Nanobody recognition of a CP12 domain-containing protein

The target was a CP12 domain-containing protein from Synechococcales: MATIGDQLQTYRTALAEAQAKGDQAIARKIEQQIKDLEDFQQRHPDEAVAPSPLEVFCDLNPSDINCLVYDD

The starting nanobody, numbered sequentially along its chain, was: EVQLVESGGGLVQPGGSLRLSCAASGRTFGIPTMAWYRQAPGKGRELVAGINFRGSTDYADSVKGRFTISRDNAKNTLYLQMNSLRPEDTAVYYCVARALRGYGDVPLYSDLTEYWGQGTLVTVSS

All structures and binding outcomes described here came from computation, and none was measured.

The first design was P32L+P107I. The nanobody's P32, in CDR1, lay against target L54, F57 and N66, while P107, in CDR3, touched target Y11 and P53 and made a backbone hydrogen bond to Q33. The design was a better predicted binder and became the parent sequence. L32 kept the same partners, I107 kept P53 and Q33, and nanobody Y109 exchanged a hydrogen bond with target Y11 for one with D36. Larger aliphatic side chains or freer backbones may have helped the loops settle, though neither mutation could be credited alone.

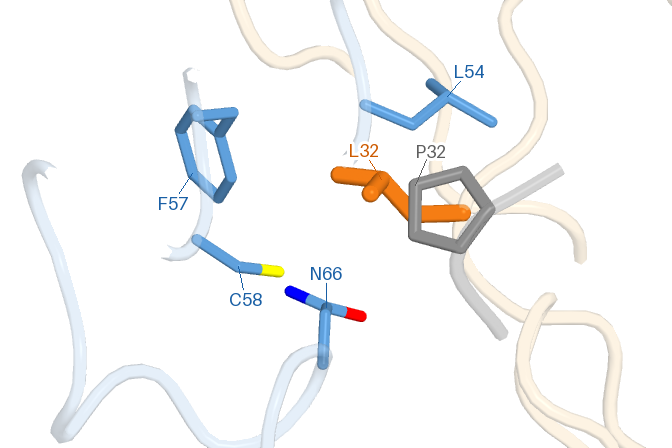
P32L, with the old side chain gray, the new one orange, and target L54, F57, C58 and N66 blue. Here and below, any dashes link polar atoms that lie close in one sampled model; only those that persist from model to model count as bonds in the text.

Y103H+D105S altered CDR3, where Y103 rested on target A18, I26 and I30 and hydrogen-bonded to the A18 backbone, and D105 only grazed target T10. The mutations were predicted to weaken binding and were dropped. H103 retained only I26, while S105 remained marginal. Histidine was probably too small and polar to cover this nonpolar patch.

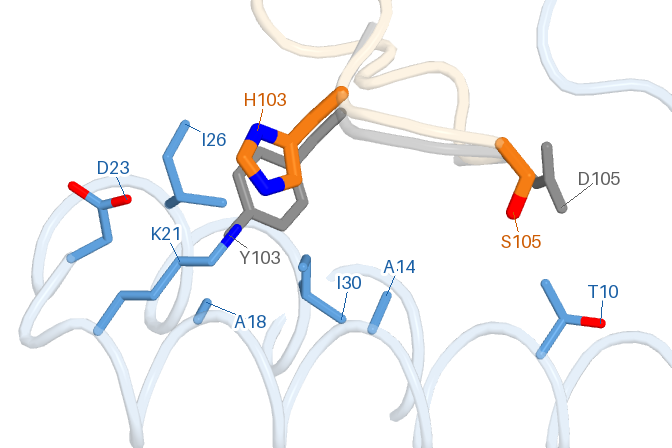
Y103H+D105S near target T10, A18, I26 and I30.

In T33I+S110R, the replaced residues were T33 of CDR1, hydrogen-bonded to target N66, and S110 of CDR3, in faint contact with target K29. The result was a poorer predicted binder, so the parent sequence stood. R110 formed a salt bridge with target D36 and touched L60, whereas I33 met N66 without a hydrogen bond. Losing the threonine hydroxyl may have outweighed the new charge pair.

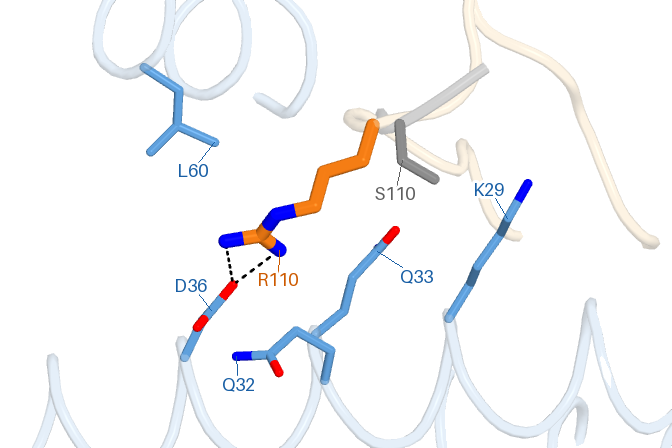
S110R among target K29, Q32, Q33, D36 and L60.

F29M+L100Y changed F29 of CDR1, which brushed target L54, and L100 of CDR3, which sat against target L54 and F57. This pair was predicted to weaken binding greatly and was discarded. M29 had no lasting contact. Y100 still reached L54 and F57, but nanobody L32 lost F57 and T33 lost its hydrogen bond to target N66, suggesting that the bulkier ring disturbed the neighboring CDR1.

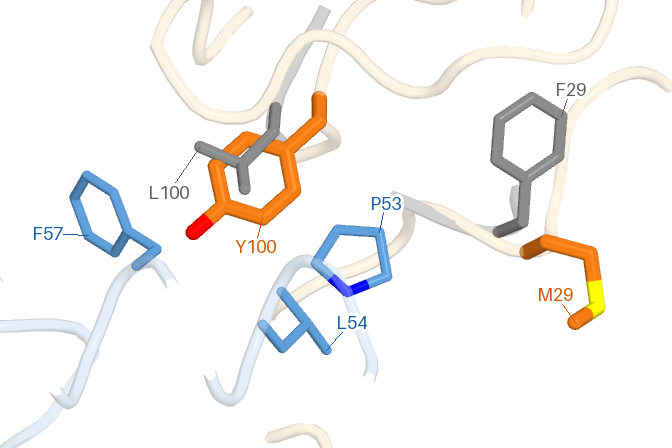
F29M+L100Y beside target P53, L54 and F57.

I107L+Y109E fell within CDR3. I107 touched target P53, Y109 lay among target Q33, D36, P53, V56, F57 and L60 with a hydrogen bond to D36, and both made backbone hydrogen bonds to Q33. A much poorer predicted binder resulted and was set aside. It could not be placed reliably on the target, so its contacts were unknown. Glutamate would plausibly be ill suited to a largely nonpolar site bordered by the acidic D36.

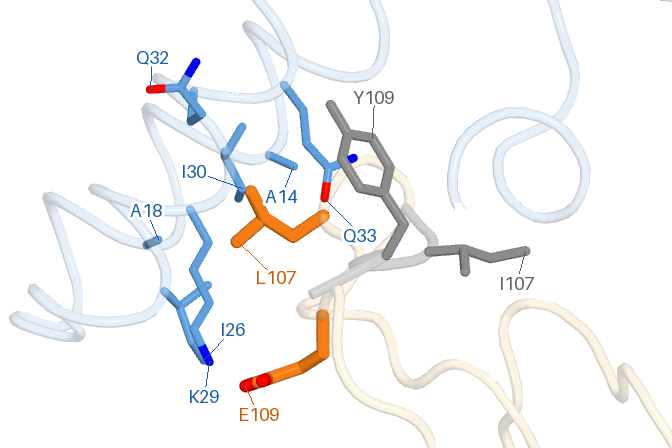
I107L+Y109E laid onto the parent sequence's pose, with target I26, K29, I30, Q32 and Q33.

Next came S110Q+D111K, also in CDR3. S110 scarcely reached target K29, whereas D111 formed a salt bridge with it. These mutations were predicted to weaken binding and were not kept. Q110 leaned against K29, but K111 had no stable partner. The likely cost was the charge reversal, which replaced an attraction to the target lysine with a possible repulsion.

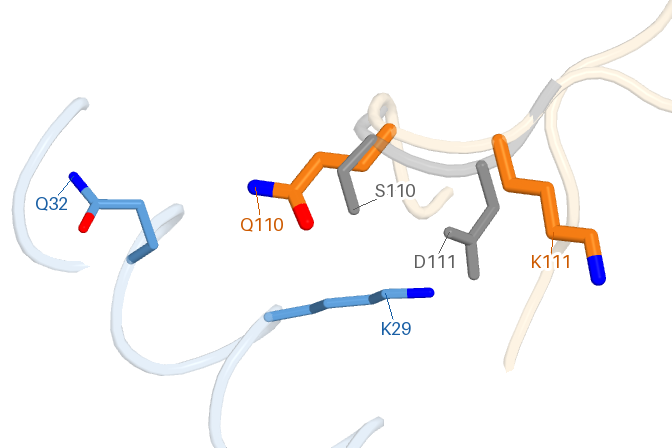
S110Q+D111K next to target K29 and Q32.

F29D+T57L involved F29 of CDR1 and T57 of CDR2, which made only glancing contact with target L54 and Y70, respectively. The design was a better predicted binder and took over as the parent sequence. D29 and L57 touched the same residues just as lightly, so the contacts did not explain the gain.

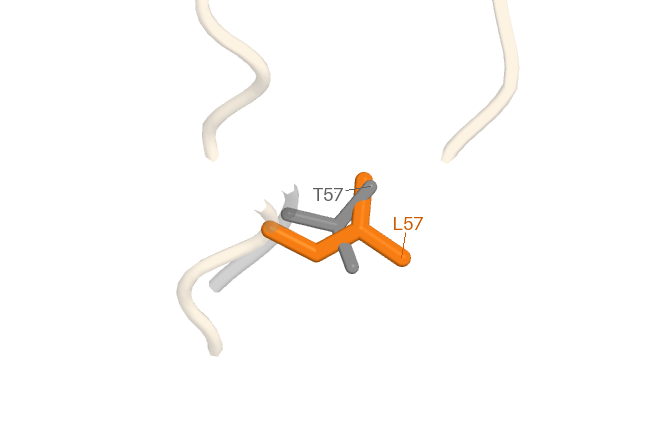
T57L, with no target residue close enough to be drawn.

F53Q+V106L replaced F53 of CDR2, which covered target L54, E55 and C58, and V106 of CDR3, which sat against target Y11 and A14. The pair was predicted to weaken binding sharply, leaving the parent sequence in place. No dependable bound arrangement emerged. Glutamine may have given up useful aromatic packing, or leucine may have crowded the target helix, but the two effects could not be separated.

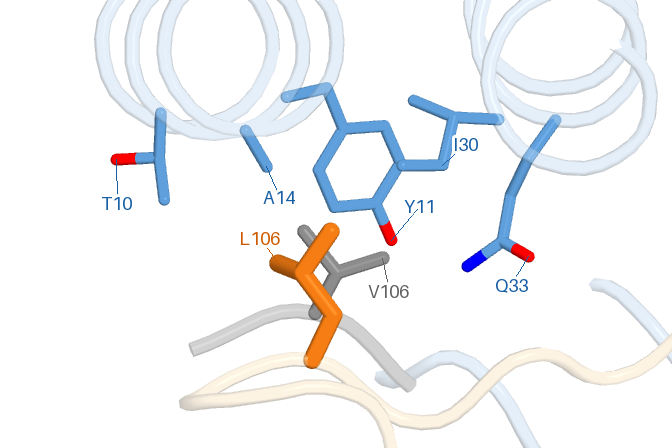
V106L with target T10, Y11, A14, I30 and Q33.

L100Y+Y103Q revisited two CDR3 residues, L100 on target L54 and F57, and Y103 on target A18, I26 and I30, with hydrogen bonds to the A18 backbone and D23. This design was a far poorer predicted binder and was rejected. Its placement was too uncertain to assign contacts. Together with the earlier designs at these positions, it suggested a preference for leucine at 100 and a large aromatic ring at 103, although neither position was changed alone.

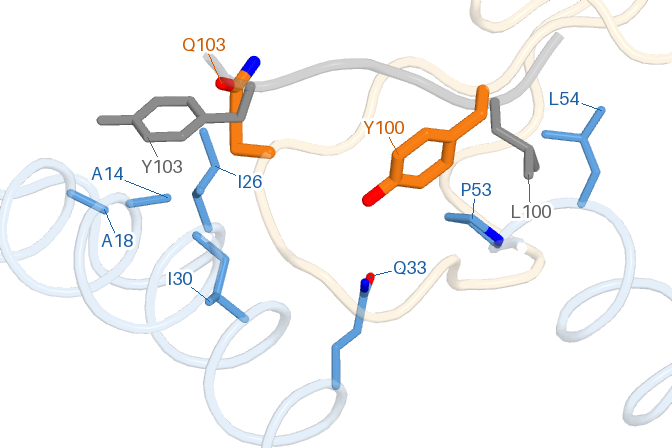
L100Y+Y103Q laid onto the parent sequence's pose, with target A18, I26, I30, P53 and L54.

L57T+R98V restored threonine in CDR2, where L57 skimmed target Y70, and replaced R98 of CDR3, which lay against target N66. The combination was predicted to weaken binding and was not carried forward. T57 stayed marginal, V98 hardly reached N66, and nanobody Y109 lost contact with target P53. Either the shorter side chain at 98 or the loss of L57 could have been responsible.

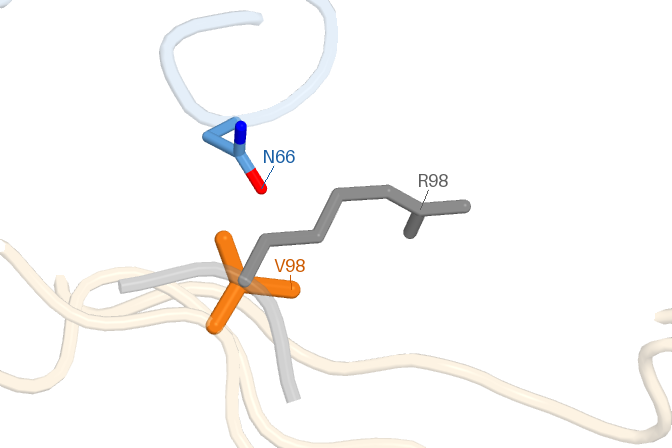
R98V beside target N66.

S56I+D58N changed CDR2, where S56 hydrogen-bonded to the backbone of target Y70 and D58 rested against that same residue. The mutations were predicted to strengthen binding, and both entered the parent sequence. I56 spread across target L68, V69 and Y70, N58 lightly touched L68 and D72, and nanobody L57 gained a backbone hydrogen bond to target D71. Added nonpolar contact may have helped, as may the removal of a negative charge near the target's acidic tail.

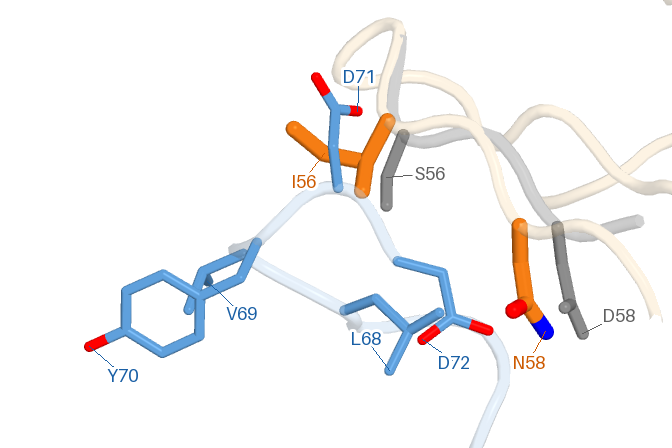
S56I+D58N along target L68, V69, Y70, D71 and D72.

In G55R+Y109L, the CDR2 glycine had only just reached target D71, while the CDR3 tyrosine contacted target Q33, P53, V56, F57 and L60 and hydrogen-bonded to D36. The design was a much poorer predicted binder and was dropped. R55 found no steady partner. L109 kept Q33, P53 and V56 but lost F57, L60 and D36, and several CDR2 contacts also disappeared. Leucine probably could not span the tyrosine's site, and replacing the glycine may have strained CDR2.

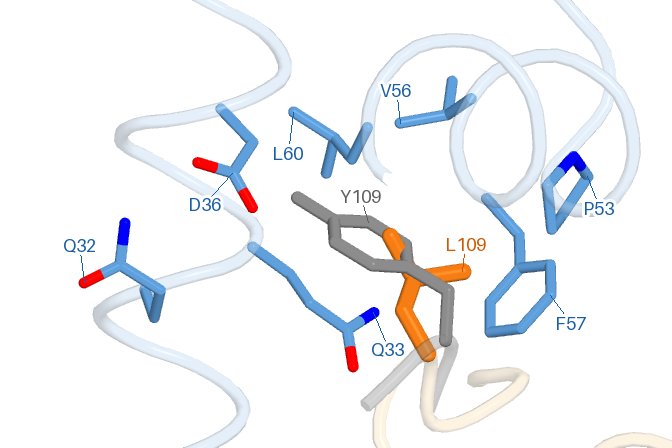
Y109L among target Q33, D36, P53, V56, F57 and L60.

Y59R+L108D replaced Y59 of CDR2, which had no consistent target contact, and L108 of CDR3, loosely surrounded by target I26, K29, I30 and Q33. These mutations were predicted to weaken binding substantially and were discarded. R59 nevertheless formed a salt bridge with target D72, and D108 formed one with K29 and a hydrogen bond to Q33. Meanwhile, nanobody N52 and I56 lost interactions with target L68, and R54 lost a salt bridge to target E55. Those losses, and perhaps the cost of stripping water from an aspartate near nonpolar residues, appeared to exceed the gains.

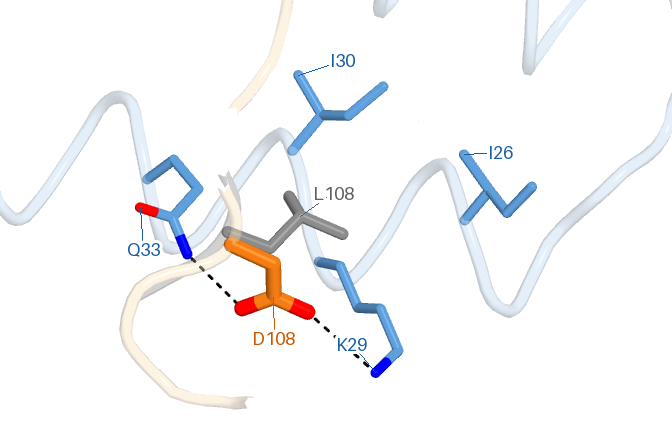
L108D near target I26, K29, I30 and Q33.

L100S+R101H altered adjacent CDR3 residues, L100 against target L54 and F57, and R101 at the edge of target I26. The outcome was a far poorer predicted binder, and the parent sequence was retained. S100 merely grazed L54, and H101 had no persistent contact. In CDR2, N52 lost its hydrogen bonds to the target backbone. Since designs with either serine or tyrosine at 100 fared badly, the site probably favored a medium-sized nonpolar side chain.

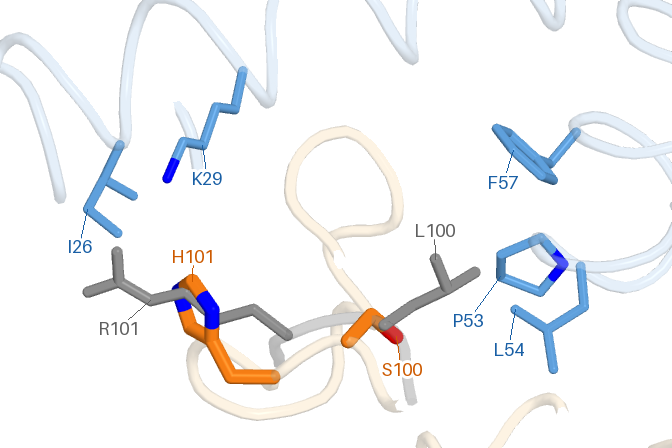
L100S+R101H with target I26, K29, P53, L54 and F57.

D29G+N52D changed D29 of CDR1, in slight contact with target L54, and N52 of CDR2, hydrogen-bonded to the backbone of target N66 and L68. The pair was predicted to weaken binding greatly and was not adopted. G29 remained peripheral, D52 lost the hydrogen bonds, and nanobody R54 lost its salt bridge to target E55. Asparagine's amide can donate hydrogen bonds to backbone carbonyls whereas aspartate's carboxylate cannot, which offered the likeliest explanation.

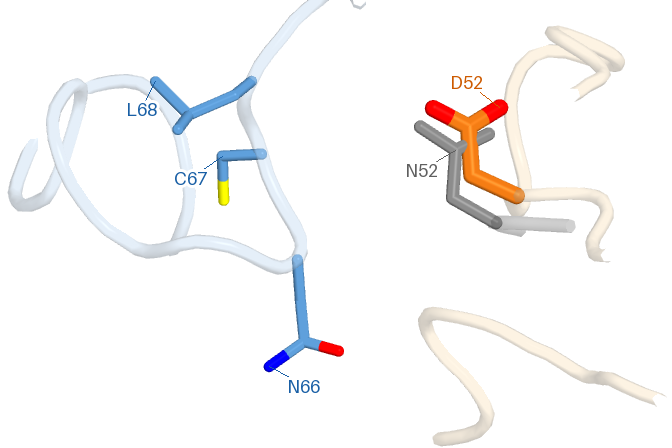
N52D beside target N66, C67 and L68.

I56S+R98V replaced I56 of CDR2, which lay across target L68, V69 and Y70, and R98 of CDR3, which touched target N66. The design was an essentially equivalent predicted binder, and the parent sequence stayed. S56 touched V69 and regained its hydrogen bond to the Y70 backbone, V98 kept contact with N66, and nanobody L57 lost its bond to target D71. Serine's hydrogen bond may have made up for isoleucine's packing. The apparent tolerance of R98V also hinted that L57T had caused the earlier decline of L57T+R98V, though the backgrounds differed.

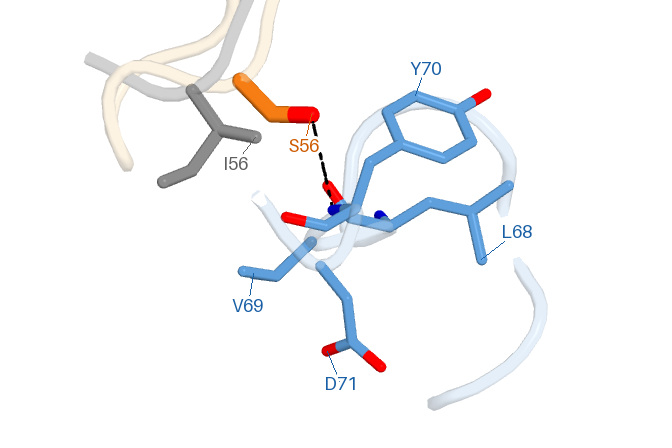
I56S along target L68, V69, Y70 and D71.

The best design overall carried F29D+P32L+S56I+T57L+D58N+P107I. It was a far better predicted binder than the starting nanobody, with a confidently modelled interface, and its sequence was: EVQLVESGGGLVQPGGSLRLSCAASGRTDGILTMAWYRQAPGKGRELVAGINFRGILNYADSVKGRFTISRDNAKNTLYLQMNSLRPEDTAVYYCVARALRGYGDVILYSDLTEYWGQGTLVTVSS

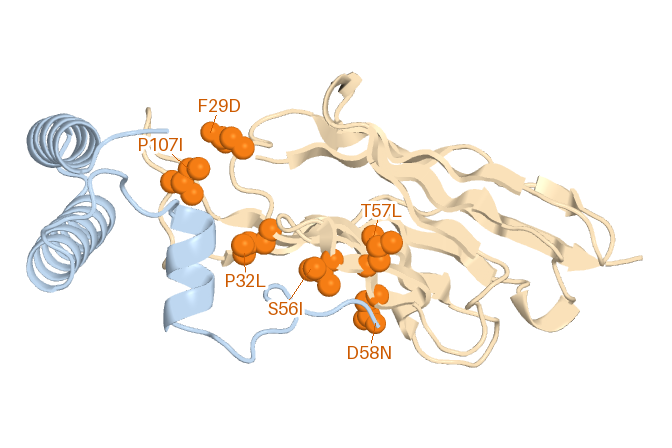
The final complex, with the target pale blue, the nanobody pale orange, and side chains that differ from the start as orange spheres.

Against this target, the predictions favored a nonpolar center secured by specific polar contacts, although paired mutations left each individual preference an inference. Nanobody L32, F53, L100, I107 and L112 covered the target helix bearing P53, L54, F57 and C58, with leucine apparently the best fit of those tried at 100. Tyrosine was favored at nanobody position 109, where it spanned that helix and bonded to target D36, and at 103, where it covered target A18, I26 and I30. The nanobody's compact V106 suited target Y11 and A14.

Among polar nanobody residues, the predictions favored a hydroxyl at 33 for target N66, an amide at 52 for the backbone of target N66 and L68, and an acid at 111 for target K29, while R54 paired with target E55. Along the target's tail they favored nanobody L57 and N58, with either isoleucine or serine at 56. They disfavored shrinking the interface tyrosines, making the nonpolar center more polar, removing hydrogen-bond donors at 33 and 52, and reversing the charge at 111. New salt bridges did not rescue predicted binding in designs that gave up established contacts.